Editing a nanobody against an alpha-L-fucosidase C-terminal domain-containing protein

Our target was an alpha-L-fucosidase C-terminal domain-containing protein from the PVC group: MGGRPIRSLVNENLAPYCQEDIRFTVKEGNLYAFVLARPTKDIVIKTLATGGLYEDEIARVSMLGSDERIEWNRSAAGLAIKLPQTLPGQRVVGFEIPAQ

Our starting nanobody, numbered sequentially along its chain, was this: QVQLVESGGGSVQAGGSLRLSCAASGNTSSILFMGWFRQGPGKEREGVASILVVNGRTYYTDSVKGRFTISQDNAKNTIYLQMNSLKPEDTAMYFCAGLPKTVSLLRDPDDNLYWGRGTQVTVSS

This is the structural model for those sequences.
Amino acid sequence: MGGRPIRSLVNENLAPYCQEDIRFTVKEGNLYAFVLARPTKDIVIKTLATGGLYEDEIARVSMLGSDERIEWNRSAAGLAIKLPQTLPGQRVVGFEIPAQ
Amino acid sequence: QVQLVESGGGSVQAGGSLRLSCAASGNTSSILFMGWFRQGPGKEREGVASILVVNGRTYYTDSVKGRFTISQDNAKNTIYLQMNSLKPEDTAMYFCAGLPKTVSLLRDPDDNLYWGRGTQVTVSS
Repeated sequence: MGGRPIRSLVNENLAPYCQEDIRFTVKEGNLYAFVLARPTKDIVIKTLATGGLYEDEIARVSMLGSDERIEWNRSAAGLAIKLPQTLPGQRVVGFEIPAQ
Repeated sequence: QVQLVESGGGSVQAGGSLRLSCAASGNTSSILFMGWFRQGPGKEREGVASILVVNGRTYYTDSVKGRFTISQDNAKNTIYLQMNSLKPEDTAMYFCAGLPKTVSLLRDPDDNLYWGRGTQVTVSS
């Protein structure tokens, strides 16, 4: 299929991303969740709630580019991540969620 | 821009088997997971099985483990649910669903998914 047009480098809805916009990737079996705008409050990733399509156990959540211990909890409401004290980078923040 | 079309539902006696299919079309490269939900009479919709499209890793809810098998044919953008040893409590509308790689947490979780129209499975005792 053809590649995305140039506008795919920006929000496809022609609006800026906010911290509620999440991009998932998988690499070497690990799930990554990228918060597409610099977060200013706790993040609840509702699509990673228990009972949804992602049923793998979550045992660890870490932030890319940081050694800070991440406080998190998973429930039927989602994967809740407390706003980290120090955010690497300027806009996008990535969380690594290893496969079990 | 993704369409999901289920097929293979029907009625069977307890202990029987059925195979559901779900074909995806459109922007299928945007899909991270595909899977099946079901909603029985008077019950909330629940996850049944899912598959991580990129590597085929599978997940199952406890009540179907050992009886149901999810699989994929990436060349056809299709997933399957082989349902063996069916029980009356498996009676439900079965929905194919897809979790996209990009979601908005401003939407309810189910509104982030691509959904099929559903296919009925009825298991008589």

The structures and binding effects I will describe were computed rather than measured, and may be mistaken.

The first variant changed L to K at position 105 and L to D at position 106, in CDR3. Both leucines touched target E20, and L105 also reached target I22 and I45. These edits likely made a far looser binder than the starting design, which remained our template, the best design so far. K105 lost those contacts and a backbone hydrogen bond to E20, suggesting that charge suited this greasy spot poorly.

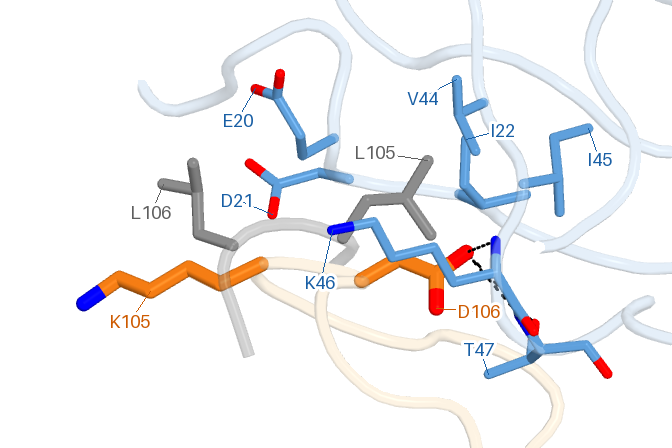
L to K at position 105 and L to D at position 106, with old side chains gray, new ones orange, and target residues including E20, I22 and I45 blue. Only one of the repeated predictions is pictured each time, with dashes for its possible hydrogen bonds; the text goes by what most predictions agree on, which may be fewer bonds.

Next came Y to M at position 59 and A to L at position 97. The tyrosine lay against target E55 and D56, while the alanine grazed target L53. With these edits, binding would probably have been untouched. M59 added target Y54 and L97 settled against L53, but binder L113 lost L53, perhaps an even trade.

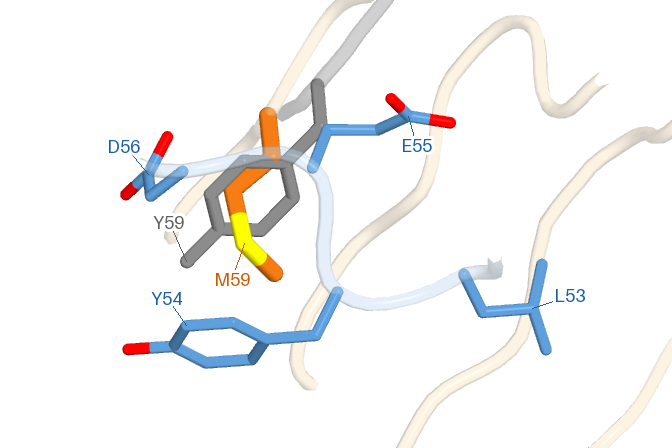
Y to M at position 59, with target Y54, E55 and D56.

Another variant changed S to I at position 50 and P to Y at position 109. The serine hydrogen-bonded to target L53's backbone, and the proline touched target K46. Swapped into the template, the pair impaired predicted binding. Isoleucine has no hydroxyl to keep that bond, and a new one from Y109 to L53 apparently did not compensate.

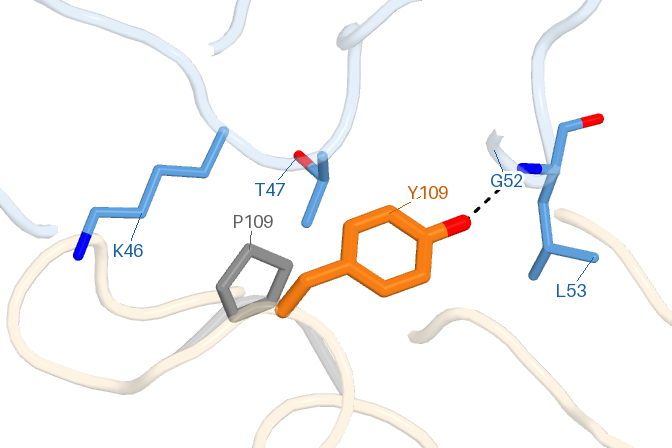
P to Y at position 109, with target K46, T47 and L53.

Then came V to I at position 103 and P to A at position 109. The valine sat among target I22, F24 and T47, the proline against target K46. The result was likely a far tighter binder, and became the template. I103 kept the same partners, A109 added T47, and binder L105 reached target V44. Isoleucine's extra carbon may have filled the site better, though either edit could have been responsible.

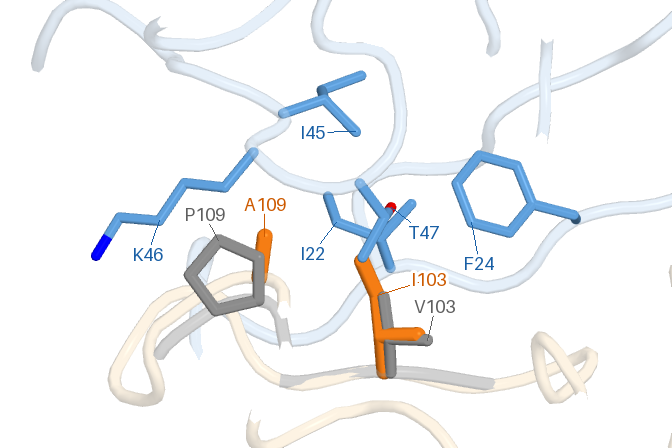
V to I at position 103 and P to A at position 109, with target I22, F24 and T47.

Consider Y to R at position 59, beside target E55 and D56, with L to K at position 105, against target I22, V44 and I45. Binding would probably have been severely compromised. R59 gained a salt bridge to D56, but lysine again abandoned the hydrophobic patch, which seemed to matter more.

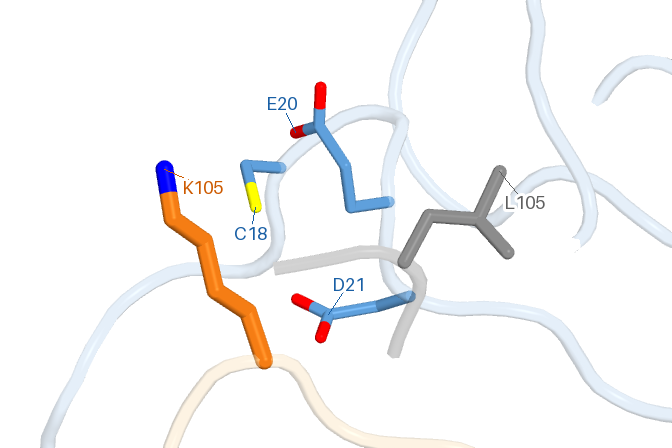
L to K at position 105, the old binder overlaid on the new pose, with target C18, E20 and D21.

In CDR2, S to N at position 50 accompanied L to F at position 52. The serine bonded to target L53, and the leucine touched target V26. In the template, these edits weakened modelled binding. N50 preserved the hydrogen bond, whereas F52 left V26 for target Y54, so the ring may have fitted poorly.

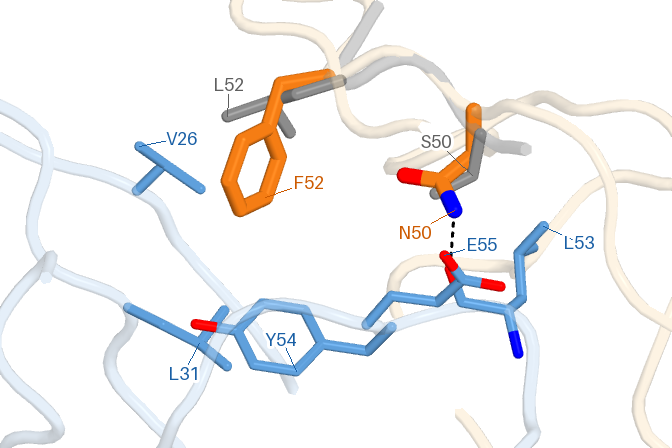
S to N at position 50 and L to F at position 52, with target V26, L53 and Y54.

The next variant paired S to D at position 29, which had no lasting contact, with L to P at position 106, against target E20. This likely made a much looser binder. P106 still touched E20, but neighbouring L105 lost its E20 backbone bond and its hold on target I22 and V44. Proline's rigid backbone may have distorted the loop.

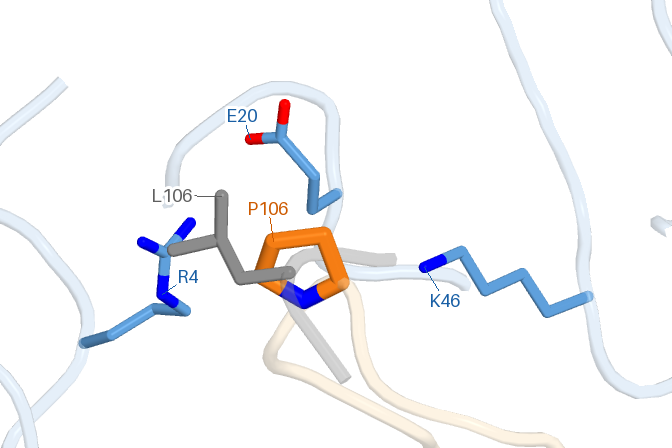
L to P at position 106, with target E20 and K46.

Now take G to D at position 98 and I to T at position 103. The glycine brushed target L53, and the isoleucine lay against target I22, F24 and T47. Binding would probably have suffered greatly. The complex could not be modelled reliably, so I can only suspect that polar groups were unwelcome beside these hydrophobic surfaces.

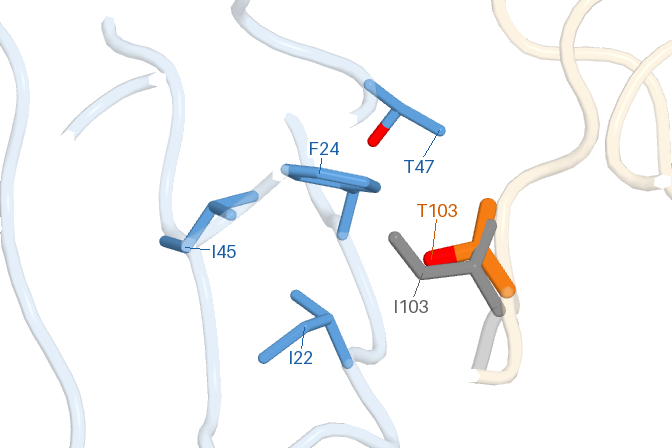
I to T at position 103, with target I22, F24 and T47.

Further along CDR3 came L to S at position 106, against target E20, and D to P at position 108, just reaching target K46. Together they reduced predicted binding. S106 retained E20, P108 made no stable contact, and binder A109 lost target T47, possibly because the loop changed shape.

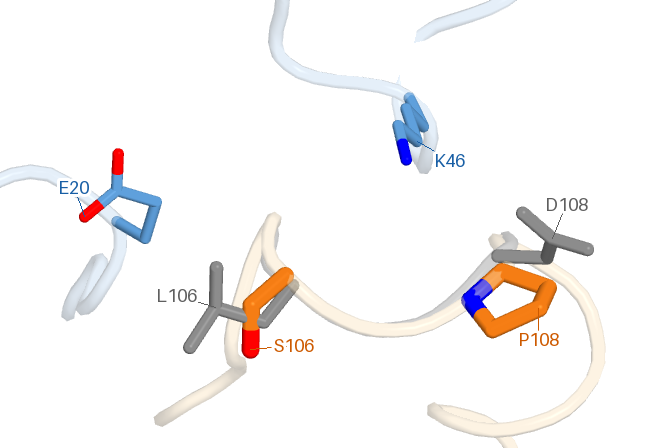
L to S at position 106 and D to P at position 108, with target E20 and K46.

Another variant changed F to L at position 33 and L to Y at position 113, where the old residues touched target Y54 and L53 respectively. It was likely a tighter binder, and became the template. L33 reached both target residues, while Y113 added a hydrogen bond to L53's backbone. Either closer packing or the new bond could have helped.

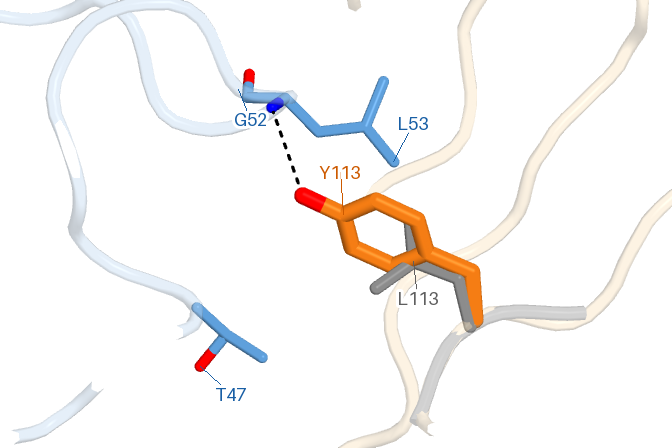
L to Y at position 113, with target T47, G52 and L53.

Next were I to L at position 103, among target I22, F24 and T47, and L to F at position 106, against target E20. Binding would probably have been badly compromised. Both kept their partners, and F106 added target C18, but nearby contacts with target V44, K46 and T47 disappeared. Different branching or added bulk may have unsettled the loop.

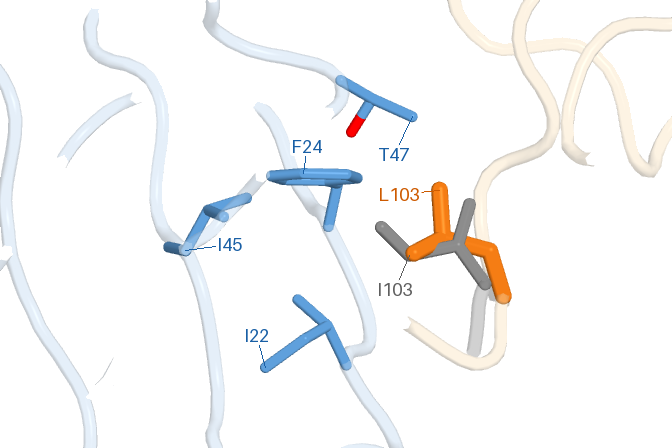
I to L at position 103, with target I22, F24 and T47.

Then L to F at position 33, against target L53 and Y54, joined L to I at position 99, against target T47. Placed in the template, they sharply impaired computed binding. F33 lost L53, I99 traded T47 for L53, and binder N112 and Y113 lost their T47 contact and L53 bond respectively. Uncovering T47 may have compounded the reversal at 33.

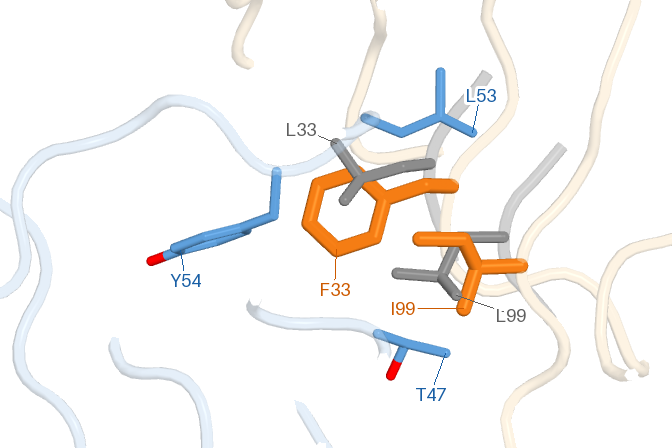
L to F at position 33 and L to I at position 99, with target T47, L53 and Y54.

The next edits were S to Y at position 104, which skimmed target E20 and D21, and R to S at position 107, which skimmed target K46. They likely loosened binding considerably. Y104 reached target R7, while binder I103 and L105 both lost their packing against target I22. The large ring perhaps pulled its neighbours out of place.

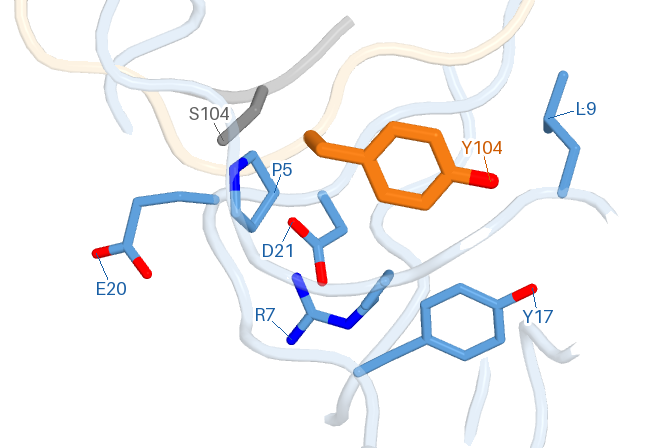
S to Y at position 104, with target R7, E20 and D21.

Consider T to F at position 102, which hydrogen-bonded to target R23, with L to V at position 105, on target I22, V44 and I45. Binding would probably have been far weaker. F102 turned toward target R7, Y17 and L36, and V105 only grazed target E20 and D21. Valine may have been too short, although losing the R23 bond could also have contributed.

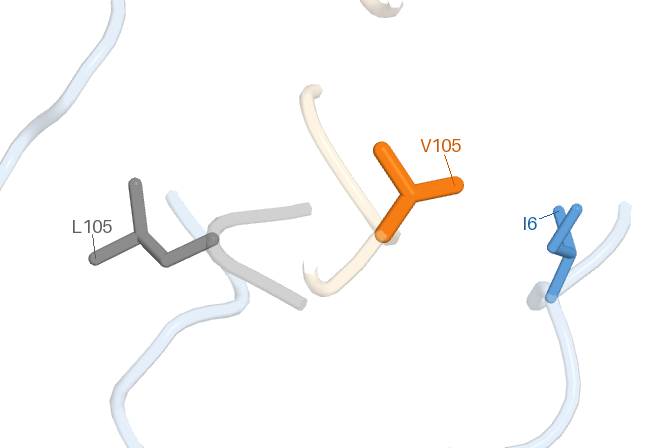
L to V at position 105, the old binder overlaid on the new pose, with target I6.

In CDR1 came I to L at position 31 and M to L at position 34, neither in steady contact with the target. The pair boosted predicted binding and joined the template. Neither leucine made lasting contact, but binder L32 reached target L31, and binder G47 bonded to target G51, while Y113's hydrogen bond disappeared. The effect was presumably indirect.

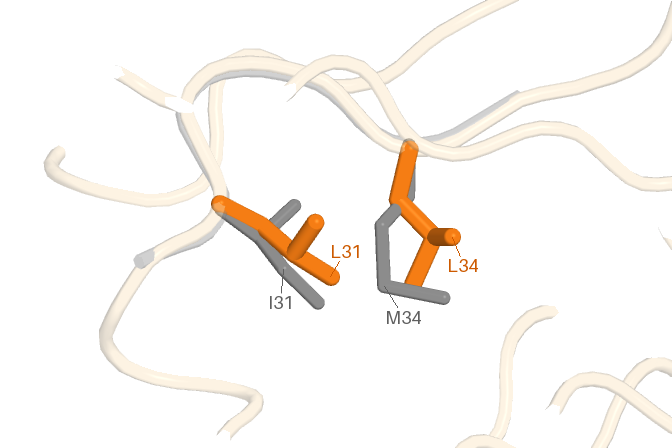
I to L at position 31 and M to L at position 34, with no target residue close enough to draw.

Another variant changed L to M at position 33, against target L53 and Y54, and R to G at position 57, salt-bridged to target D56. It likely made a looser binder. M33 kept both partners, but glycine offered no contact, making the lost charge pair a plausible cause.

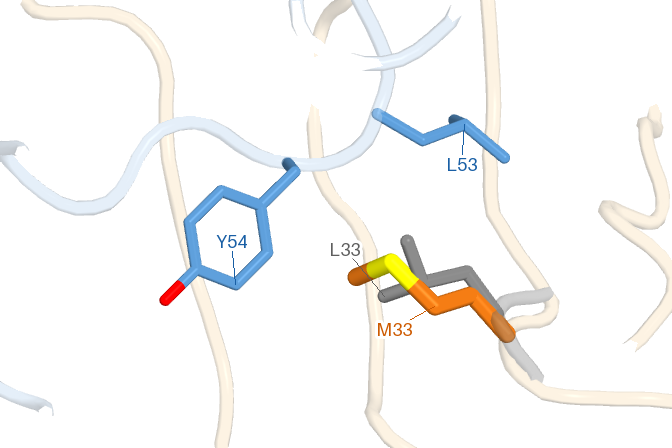
L to M at position 33, with target L53 and Y54.

Then came K to Y at position 101, whose backbone bonded to target F24, and T to W at position 102, bonded to target R23. Binding would probably have stayed about the same, and the template stood. Y101 kept the backbone bond, and both rings added packing, perhaps offsetting the lost R23 bond.

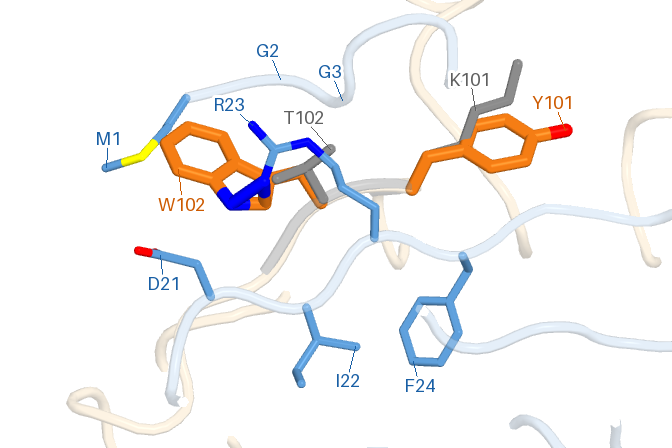
K to Y at position 101 and T to W at position 102, with target M1, R23 and F24.

Now take N to Q at position 55, lightly touching target V26 and G29, with L to R at position 105, against target E20, I22 and I45. These edits greatly impaired modelled binding. Q55 remained peripheral, while R105 left the hydrophobic patch as lysine had, probably because of its charge.

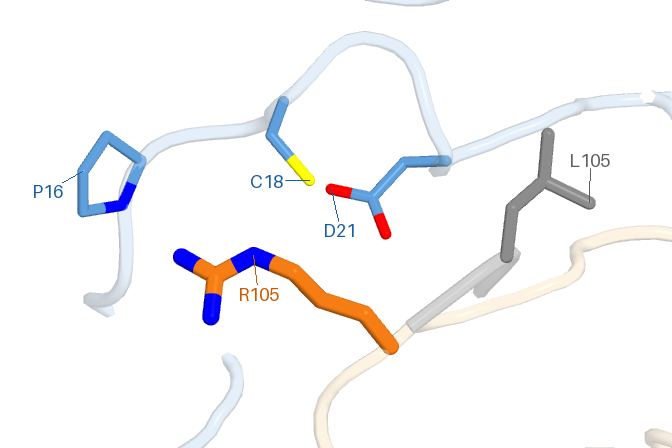
L to R at position 105, the old binder overlaid on the new pose, with target C18 and D21.

Another variant combined S to L at position 50, bonded to target L53, with R to D at position 107, whose backbone bonded to target K46. It was likely a far looser binder. D107 kept its bond, but L50 did not, and the binder shifted, perhaps crowded by the larger side chain.

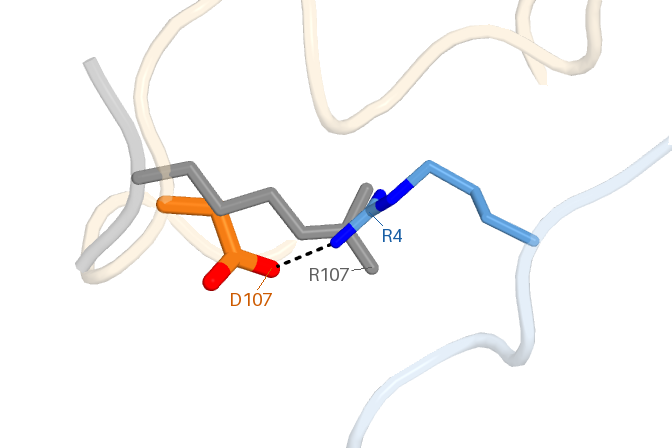
R to D at position 107, with target R4.

The best design carried L31, L33, L34, I103, A109 and Y113, and was predicted to bind far better than the start: QVQLVESGGGSVQAGGSLRLSCAASGNTSSLLLLGWFRQGPGKEREGVASILVVNGRTYYTDSVKGRFTISQDNAKNTIYLQMNSLKPEDTAMYFCAGLPKTISLLRDADDNYYWGRGTQVTVSS

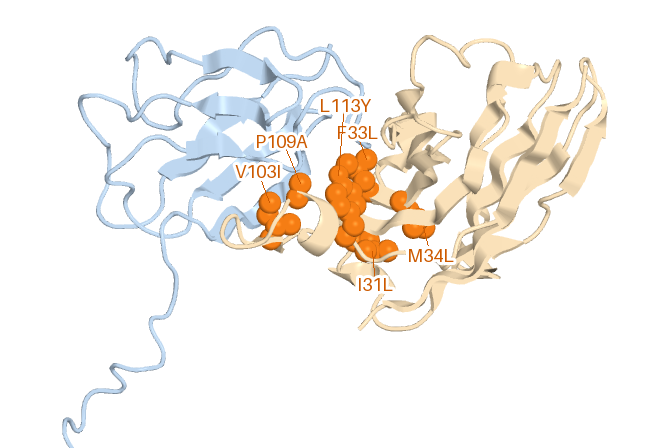
The final complex, target pale blue and binder pale orange, with changed side chains as orange spheres.

So what did this target want? Edits came in pairs, so single preferences remained inferences. The predictions favored a CDR3 whose backbone bonded to target E20, I22 and F24, with isoleucine at binder position 103 and leucine at 105 covering the hydrophobic surface around target I22. Around target L53, they favored hydrophobic or aromatic side chains at binder positions 33, 37 and 113, and a small hydrogen-bonding serine at 50. They also favored binder R57 opposite target D56. They disfavored charged or shorter residues at 105, larger ones at 50, and prolines or bulky additions in the stretch from 104 to 108.